The target was a response regulator receiver domain-containing protein from Mucilaginibacter, possibly just one domain of it.

Target sequence: MCRLLIIDDNPIEHLILQRMIDSGNLFQHVSHSSDARVQIESLRENSSFNDKLPDLIFLDLHMPDFNGWEFLKHFKELIPLFNKTVDVYIVSSSIDPRDFSRSKNYPFVKSFVSKPFSKQTLNDTYLRYSAA

Starting nanobody, numbered sequentially along the chain: QVQLQQSGGGLVQAGGSLRLSCAASGRTFSIAVAGWFRQAPGKEREFVGGIIIDSGGTTYADSVRGRFTISRDDAKATVYLQMNSLKPEDTAVYYCATLDSYSMNSRSPRKLIWGQGTQVTVSS

Computed backbone of the complex, before any changes:
């Protein structure tokens, strides 16, 4: 069972994603957060407890005060502490190709997805993380 | 708990306008975001637009941008969808939905809270 964590400071994005998740019954364990810094602290505290870690993170880049790039920098330092794989999908409205290039510096970032998140992309992601 | 009561809708000619209302009752203080979705026959329910209750910030689907406007009346705990320049392809049942502040900051997901739906029919 894939544990999905959605990090985005905009409540409308959570509304949109939750609607698509509900309609497809895609991810049975979904958590929401508007605060990336709180999530870094939570991930650190739970680093040795696989059942409390997400398997996949949808991460917005543009958040005030502690943005997605700051999250990725801190998250990179946590990776060696985890006893399972935790992947990141960047979900962004950015049209700057340098953001895509910059994301390649983080091997745990498995996809760069343009907003809005399509139903097809969400379904494909679910199938990838639910395959045995 | 929150309940949503919708009003408005009906039949209109292409190019016309309609205003939909979504009135919240119950424990409305916890509502973080409200949105509008629509479902045409045989199709999935799709996002139309949304509003952040605290800031008033709005987002719209590309298909309605520039034609639809979301507003709110905090005193009535009501959100509106003003639909202008309507096209036959806008024909659908329109639903309002909310996600509360607890769901936004909880590790336990909650389902969206839905209004009952209202039919909008745009004749050519």
């Amino acid at each position: 069972m894939c544990r999905l964590l959605i990090i985005d400071d905009n409540p409308i994005e959570h509304l949109i994603l939750q609607r698509m998740i509900d309609s497809g019954n895609l991810f049975q364990h979904v958590s929401h957060s508007s605060d990336a810094r709180v999530q870094i602290e939570s991930l650190r505290e739970n680093s040795s407890f696989n059942d409390k870690l997400p398997d996949l993170i949808f991460l917005d880049l543009h958040m005030p005060d502690f943005n997605g790039w700051e999250f990725l920098k801190h998250f990179k330092e946590l990776i060696p502490l985890f006893n399972k794989t935790v992947d990141v999908y960047i979900v962004s409205s950015s049209i700057d190709p340098r953001d895509f290039s910059r994301s390649k510096n983080y091997p745990f970032v498995k996809s760069f997805v343009s907003k809005p998140f399509s139903k097809q992309t969400l379904n494909d992601t679910y199938l990838r993380y639910s395959a045995a | 708990q929150v309940q949503l009561q919708q009003s408005g809708g009906g039949l209109v000619q292409a190019g016309g306008s309609l205003r939909l209302s979504c009135a919240a009752s119950g424990r409305t203080f916890s509502i973080a975001v409200a949105g509008w979705f629509r479902q045409a026959p045989g199709k999935e329910r799709e996002f139309v637009g949304g509003i952040i209750i605290d800031s008033g910030g709005t987002t719209y689907a590309d298909s309605v941008r520039g034609r639809f406007t979301i507003s709110r009346d905090d005193a009535k705990a009501t959100v509106y969808l003003q639909m202008n320049s309507l096209k036959p392809e806008d024909t659908a049942v329109y639903y309002c939905a909310t996600l509360d502040s607890y769901s936004m900051n909880s590790r336990s997901p909650r389902k969206l809270i839905w209004g009952q739906g209202t039919q909008v029919t745009v004749s050519s």

All structures and outcomes here were computed, so "better" and "poorer" reflect predicted interfaces rather than measured affinities.

## Mutant 1: G50Y+K111R

G50Y+K111R was predicted to be severely damaging, and the starting nanobody remained the baseline. Gly50 in CDR2 had only grazed target Ile12, as Lys111 in CDR3 had target Asp22. The mutant could not be docked reliably. Lysine to arginine keeps the charge, so crowding by the tyrosine seemed the likelier cause, though neither replacement was tested alone.

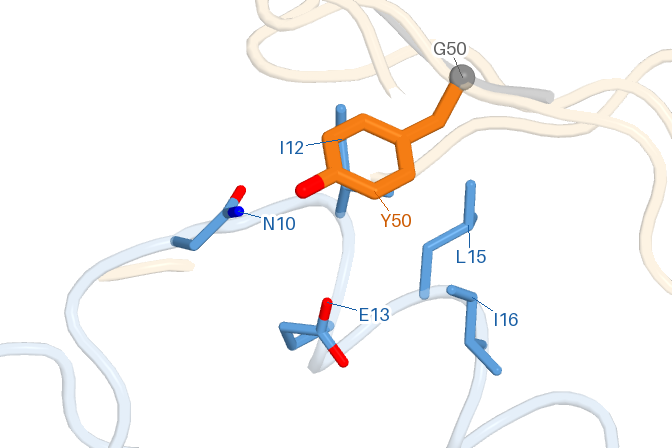
G50Y overlaid on the earlier pose near target Ile12, Leu15 and Ile16, with the old side chain gray, the new one orange and target residues blue. Throughout, dashed lines are the polar contacts of just the one model drawn; a bond that most other predictions lack is treated as absent in the text.

## Mutant 2: N105F+L112S

The calculation strongly disfavored N105F+L112S, both in CDR3. Asn105 had been at the fringe of target His32 and Ser34, while Leu112 had rested against Leu15, Gln18 and Arg19 on a target helix. No dependable pose emerged. A small, polar serine would give up much of that packing, but the phenylalanine may also have contributed.

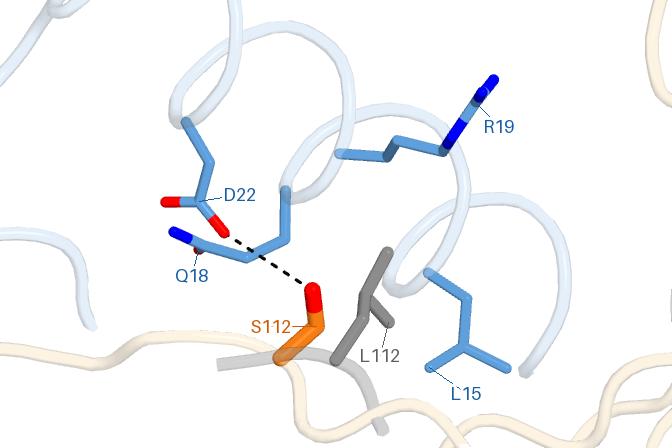
L112S with target Leu15, Gln18, Arg19 and Asp22.

## Mutant 3: I51F+S106K

I51F+S106K was a far poorer predicted binder than the baseline. Ile51 in CDR2 had made only slight contact with target Ile12, and Ser106 in CDR3 with target His32. Such marginal contacts did not explain why the complex became uncertain. Position 51 usually faces into a nanobody's own core, where a phenylalanine might have disturbed CDR2.

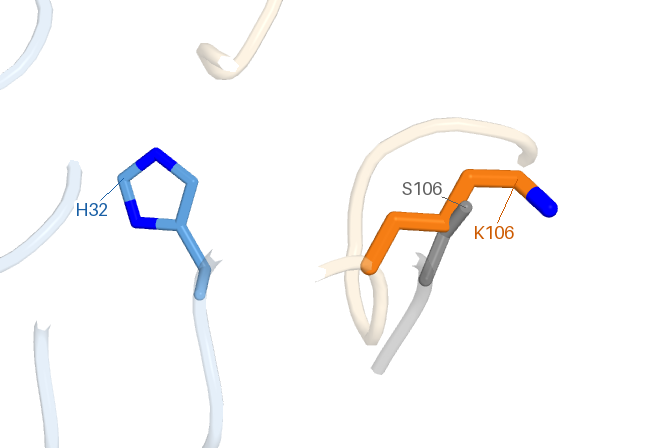
S106K overlaid on the earlier pose beside target His32.

## Mutant 4: I52L+L112F

I52L+L112F was predicted to weaken binding sharply. Ile52 in CDR2 had covered target Pro11 and Ile12, and Leu112 again lost its place as the side chain against target Leu15, Gln18 and Arg19, with no credible pose resulting. Both replacements were hydrophobic, which suggested that shape mattered at one or both sites.

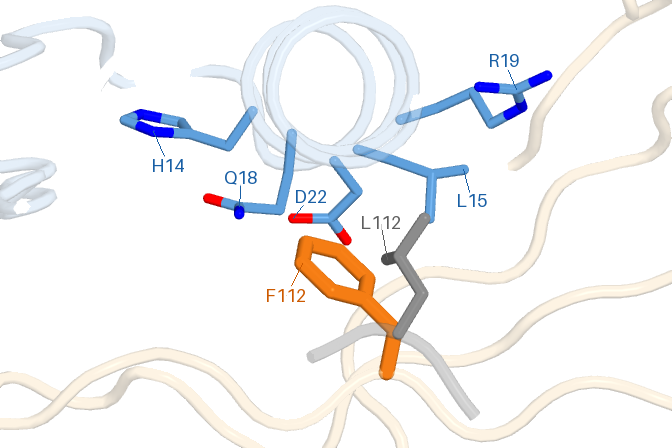
L112F overlaid on the earlier pose among target Leu15, Gln18 and Arg19.

## Mutant 5: M104I+R107L

M104I+R107L was predicted to be advantageous and became the baseline. In CDR3, Met104 had leaned on target His14, whereas Ile104 lay against target Ser33 and Ser34. Leu107 kept the backbone hydrogen bond to target Ser31 but lost the arginine's hydrogen bond to target Ser42.

That bond was evidently dispensable. Two shorter, less flexible side chains may have helped the loop settle beside the target's strand, but their contributions could not be separated.

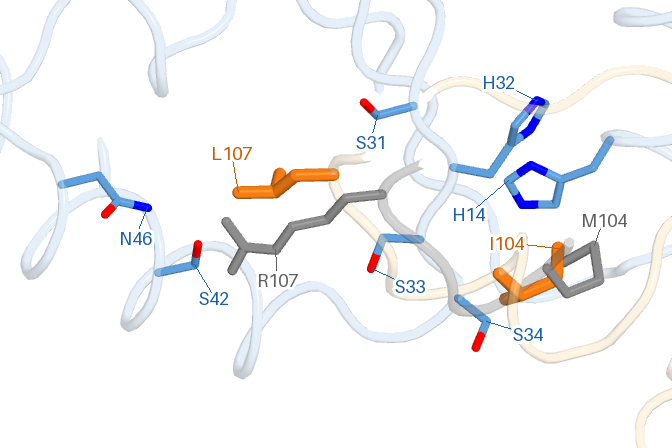
R107L and M104I with target His14, Ser31, Ser33, Ser34 and Ser42.

## Mutant 6: G35V+L112I

G35V+L112I was a poorer predicted binder and was dropped. Gly35 in CDR1 had scarcely reached target Leu15, while Val35 contacted both Ile12 and Leu15. Meanwhile, Ile112 retained target Gln18 and Arg19 but lost Leu15. The valine may have crowded the helix, or isoleucine's earlier branching may have cost useful reach. Either way, new hydrophobic contacts did not guarantee a gain.

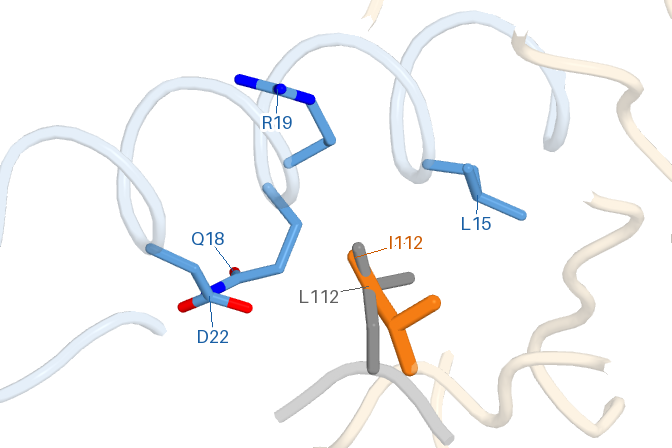
L112I with target Leu15, Gln18, Arg19 and Asp22.

## Mutant 7: V33I+L99I

The calculation favored V33I+L99I, and both replacements were carried forward. In CDR1, Val33 had touched target Pro11, Ile12 and Leu15, and the longer Ile33 exchanged Ile12 for His14. In CDR3, Ile99 kept the leucine's contacts with target His14, Leu15 and His32.

The whole pose also shifted. Binder Ile52 reached target Ser34, and binder Thr59 gained a hydrogen bond to target Asn10. In the framework, Phe37 moved from target Arg19 to Ile16, Phe47 lost target Ile16, and Glu44 lost its salt bridge with target Lys119. The benefit probably came from this overall reseating, and could not be assigned to either isoleucine.

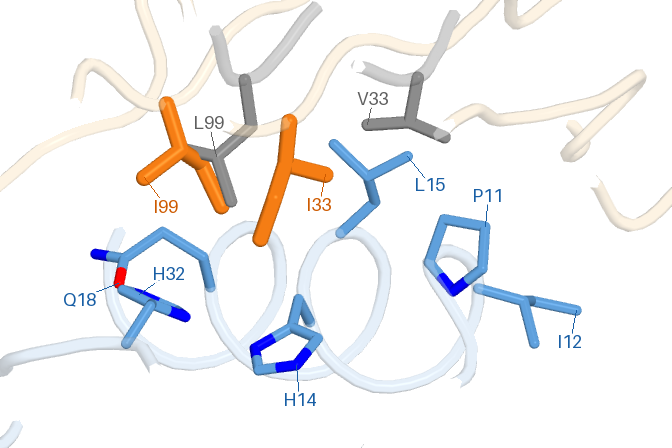
L99I and V33I with target Pro11, Ile12, His14, Leu15 and His32.

## Mutant 8: G57R

G57R was predicted to strengthen binding and joined the baseline. Gly57 in CDR2 had only brushed target Pro11. Arg57 extended along Asp9 and Asn10, in the target loop preceding the helix, and formed a salt bridge with Asp9. Since this replacement came alone, the gain belonged to it, most plausibly because a long, positive side chain could reach an acidic group that glycine could not.

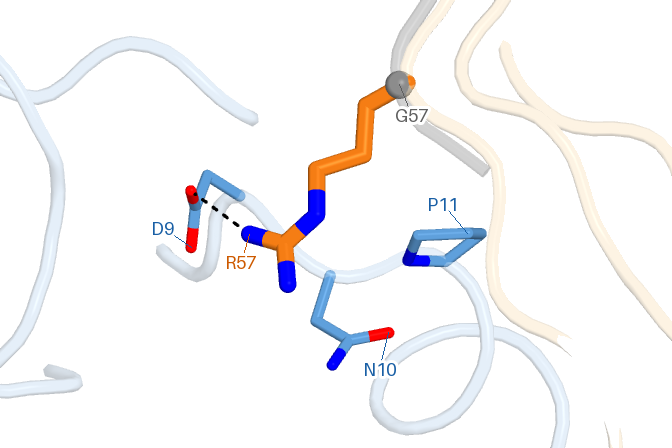
G57R with target Asp9, Asn10 and Pro11.

## Mutant 9: S101G

S101G was predicted to be tolerated, with no real gain, so the baseline kept its serine. Neither Ser101 nor Gly101 in CDR3 touched the target consistently, and removing the side chain apparently cost the interface little.

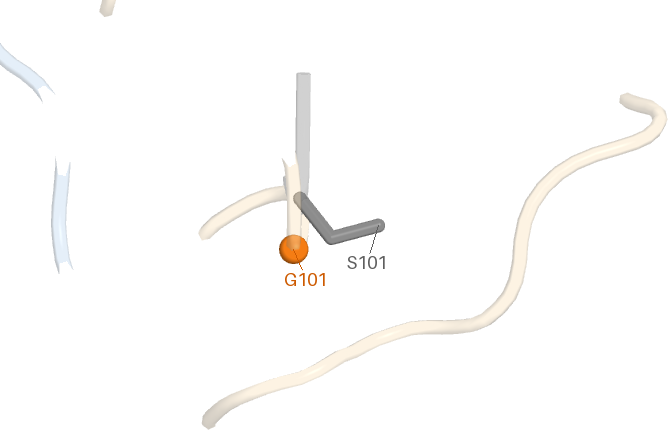
S101G, with no target residue near enough to draw.

## Mutant 10: K111Y

K111Y left predicted binding about the same and was not kept. Tyr111 lay against target Asp22, as Lys111 had in this baseline. Elsewhere in CDR3, Tyr102 picked up target Ser31, and Ile104 reached target Lys52 and Leu53, without net benefit. Position 111 therefore did not seem to need a positive charge, despite its acidic neighbor.

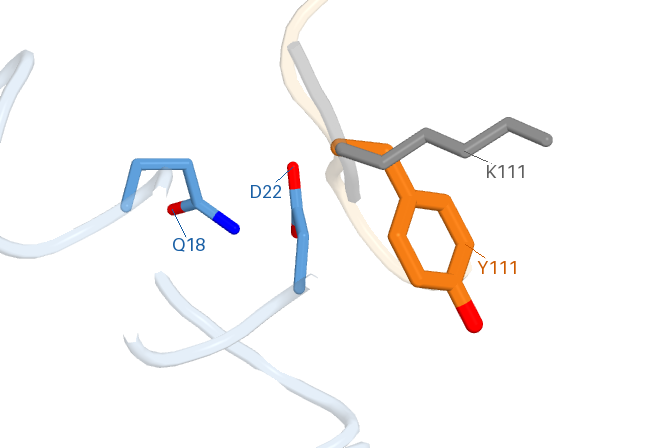
K111Y with target Gln18 and Asp22.

## Mutant 11: D54G+S101G

The calculation was indifferent to D54G+S101G, and the baseline stood. Neither position 54 in CDR2 nor position 101 had a lasting target contact before or after. With S101G already neutral alone, the aspartate also appeared dispensable.

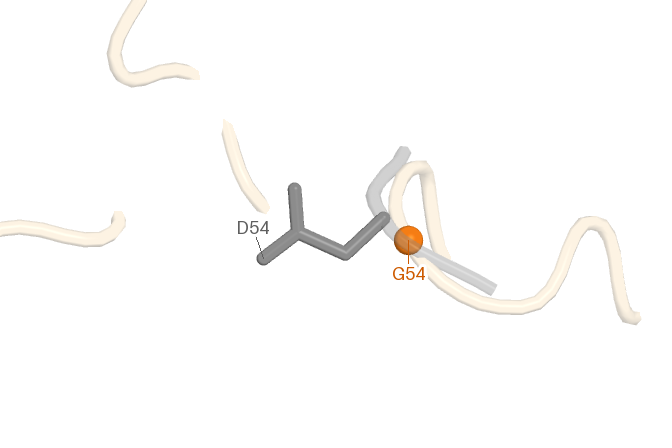
D54G, with no target residue near enough to draw.

## Mutant 12: I99W

I99W was predicted to be highly damaging. In the baseline, Ile99 nestled among target His14, Leu15, Gln18 and His32, where the helix met a strand. The tryptophan mutant had no trustworthy pose. Both leucine and isoleucine had been accommodated here, so the rigid indole was probably too large for the space.

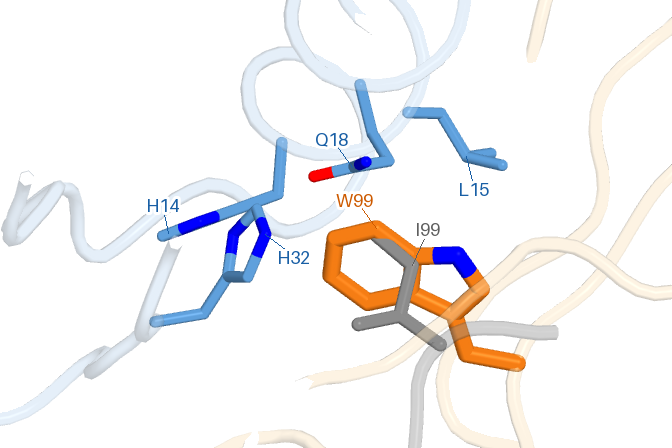
I99W with target His14, Leu15, Gln18 and His32.

## Mutant 13: S101G+N105D

S101G+N105D was an equivalent predicted binder and was not adopted. Position 101 again stayed clear of the target. Asn105 had been just within reach of target Lys52, but Asp105 made no persistent contact. Placing a negative charge near a lysine was not enough to produce a salt bridge.

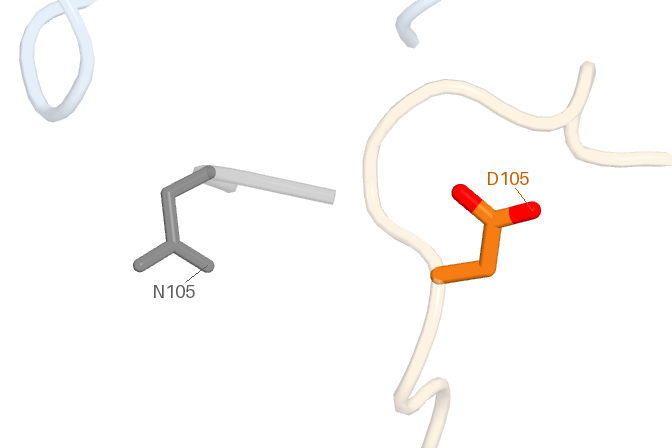
N105D, with the earlier binder overlaid on the new pose and no target residue near enough to draw.

## Mutant 14: G35Y+T59H

G35Y+T59H was heavily disfavored by the calculation. Gly35 had sat at the edge of target Leu15, while Thr59 in CDR2 had hydrogen-bonded to target Asn10 and fitted against Asn10, Pro11 and Ile12. The mutant could not be placed with confidence. Tyrosine may have overfilled the gap at 35, consistent with the earlier mutant containing valine, or histidine may have spoiled the threonine's close fit.

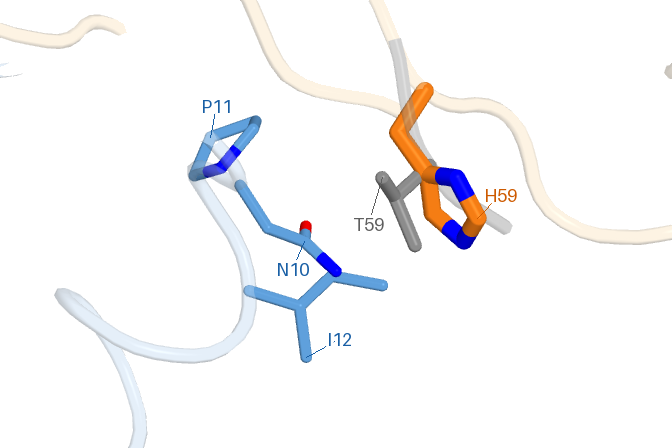
T59H with target Asn10, Pro11 and Ile12.

## Mutant 15: I33Y+S106W

I33Y+S106W was predicted to be tolerated but no better, leaving the baseline unchanged. Tyr33 kept target His14, gave up Pro11 and Leu15, and gained His32 and a hydrogen bond to the Ser34 backbone. Ser106 had hardly met target His29, whereas Trp106 spread across target Arg3, Leu4, Leu5, His29, Val30, Ser31, Lys52 and Pro54. It also hydrogen-bonded to His29 through its own backbone, and to the backbone of Lys52.

Elsewhere, binder Phe47 regained target Ile16, and binder Arg57 and Ser103 added hydrogen bonds to target Asp9 and Ser31, respectively. Losses on the helix may have offset these gains, or the added surface may have been worth little.

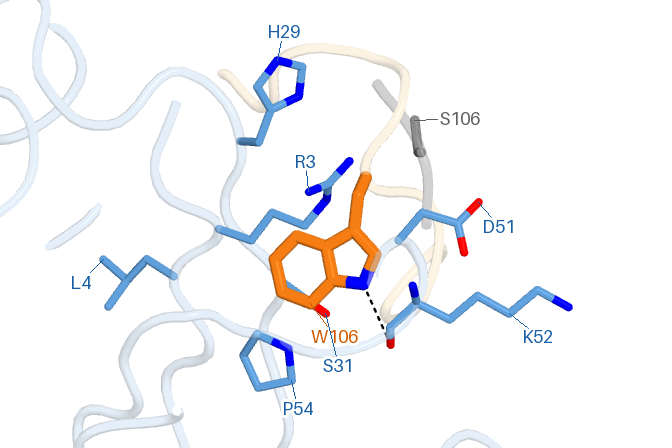
S106W with target Arg3, Leu4, His29, Ser31, Lys52 and Pro54.

## Mutant 16: T59Q+I99Q

T59Q+I99Q was a much poorer predicted binder. It removed both the threonine bonded to target Asn10 and the isoleucine beside target His14, Leu15, Gln18 and His32, and no convincing complex was found. Glutamine may have been too long at 59, too polar at 99, or both.

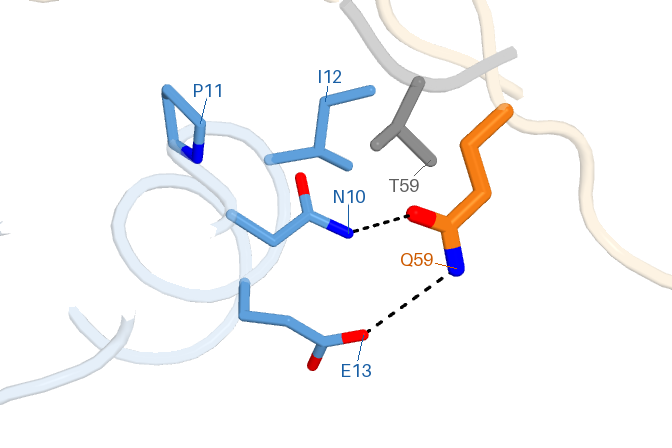
T59Q with target Asn10, Pro11, Ile12 and Glu13.

## Mutant 17: S106V

S106V was neutral in the calculation and was not retained. The serine's faint contact with target His29 disappeared, and Val106 found no regular partner. Binder Ile99 also lost target Leu15 and Gln18, and the contacts did not explain why that carried no evident penalty.

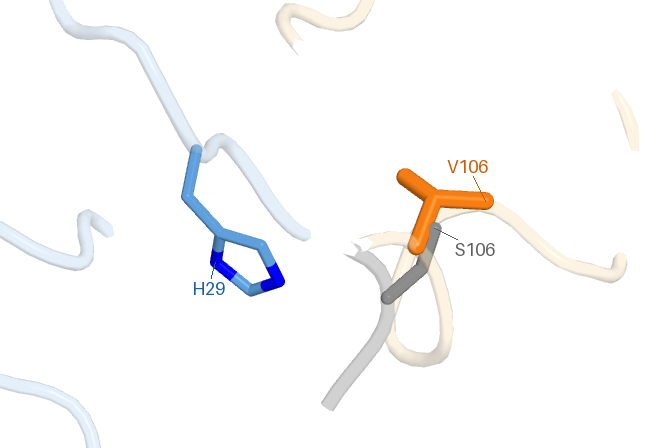
S106V beside target His29.

## What the target wanted

The best design was mutant 8, carrying V33I+G57R+L99I+M104I+R107L. It was a far better predicted binder than the starting nanobody, with a confidently modelled interface.

Final sequence: QVQLQQSGGGLVQAGGSLRLSCAASGRTFSIAIAGWFRQAPGKEREFVGGIIIDSGRTTYADSVRGRFTISRDDAKATVYLQMNSLKPEDTAVYYCATIDSYSINSLSPRKLIWGQGTQVTVSS

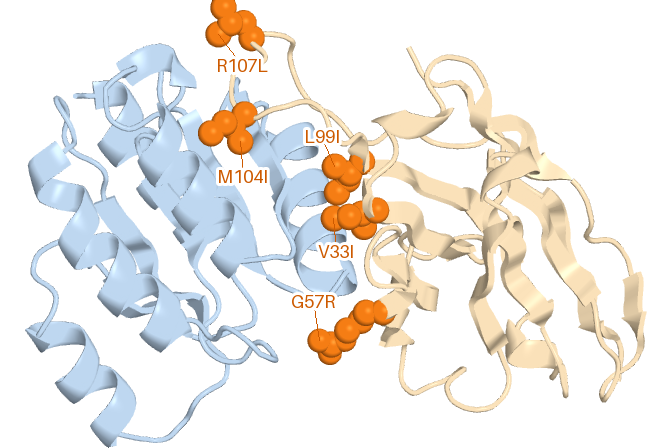
The final complex, with the target pale blue, the binder pale orange and side chains that differ from the start as orange spheres.

The predictions favored hydrophobic cover for the target helix from Pro11 to Arg19. Binder Ile33, Ile52, Ile99 and Leu112 supplied medium-sized aliphatic side chains, supported by framework Phe37 against target Leu15 and Ile16, and Phe47 against target Ile12. In CDR3, Ile104 ended up against target Ser31, while Leu107, carried forward with it, had no notable final contact.

Polar contacts flanked this patch. At the target's Asp9 and Asn10, the predictions favored a long, positive Arg57, alongside the small, hydrogen-bonding Thr59. Further along, the backbones of binder Arg45, Arg110 and Leu112 bonded to target Arg19, Gln18 and Asp22, respectively, and Arg110 also bonded to the backbone of target Val30.

The clearest thing to avoid was tryptophan-sized bulk at binder position 99. Enlarging Gly35 or Gly50, or replacing Ile51, Ile52, Thr59 or Leu112, also accompanied poorer predictions, although only in paired replacements. Binder positions 54, 101, 105, 106 and 111 each accepted at least one change without predicted gain, so the calculation favored a close fit on the helix and a well-placed salt bridge over simply adding contacts.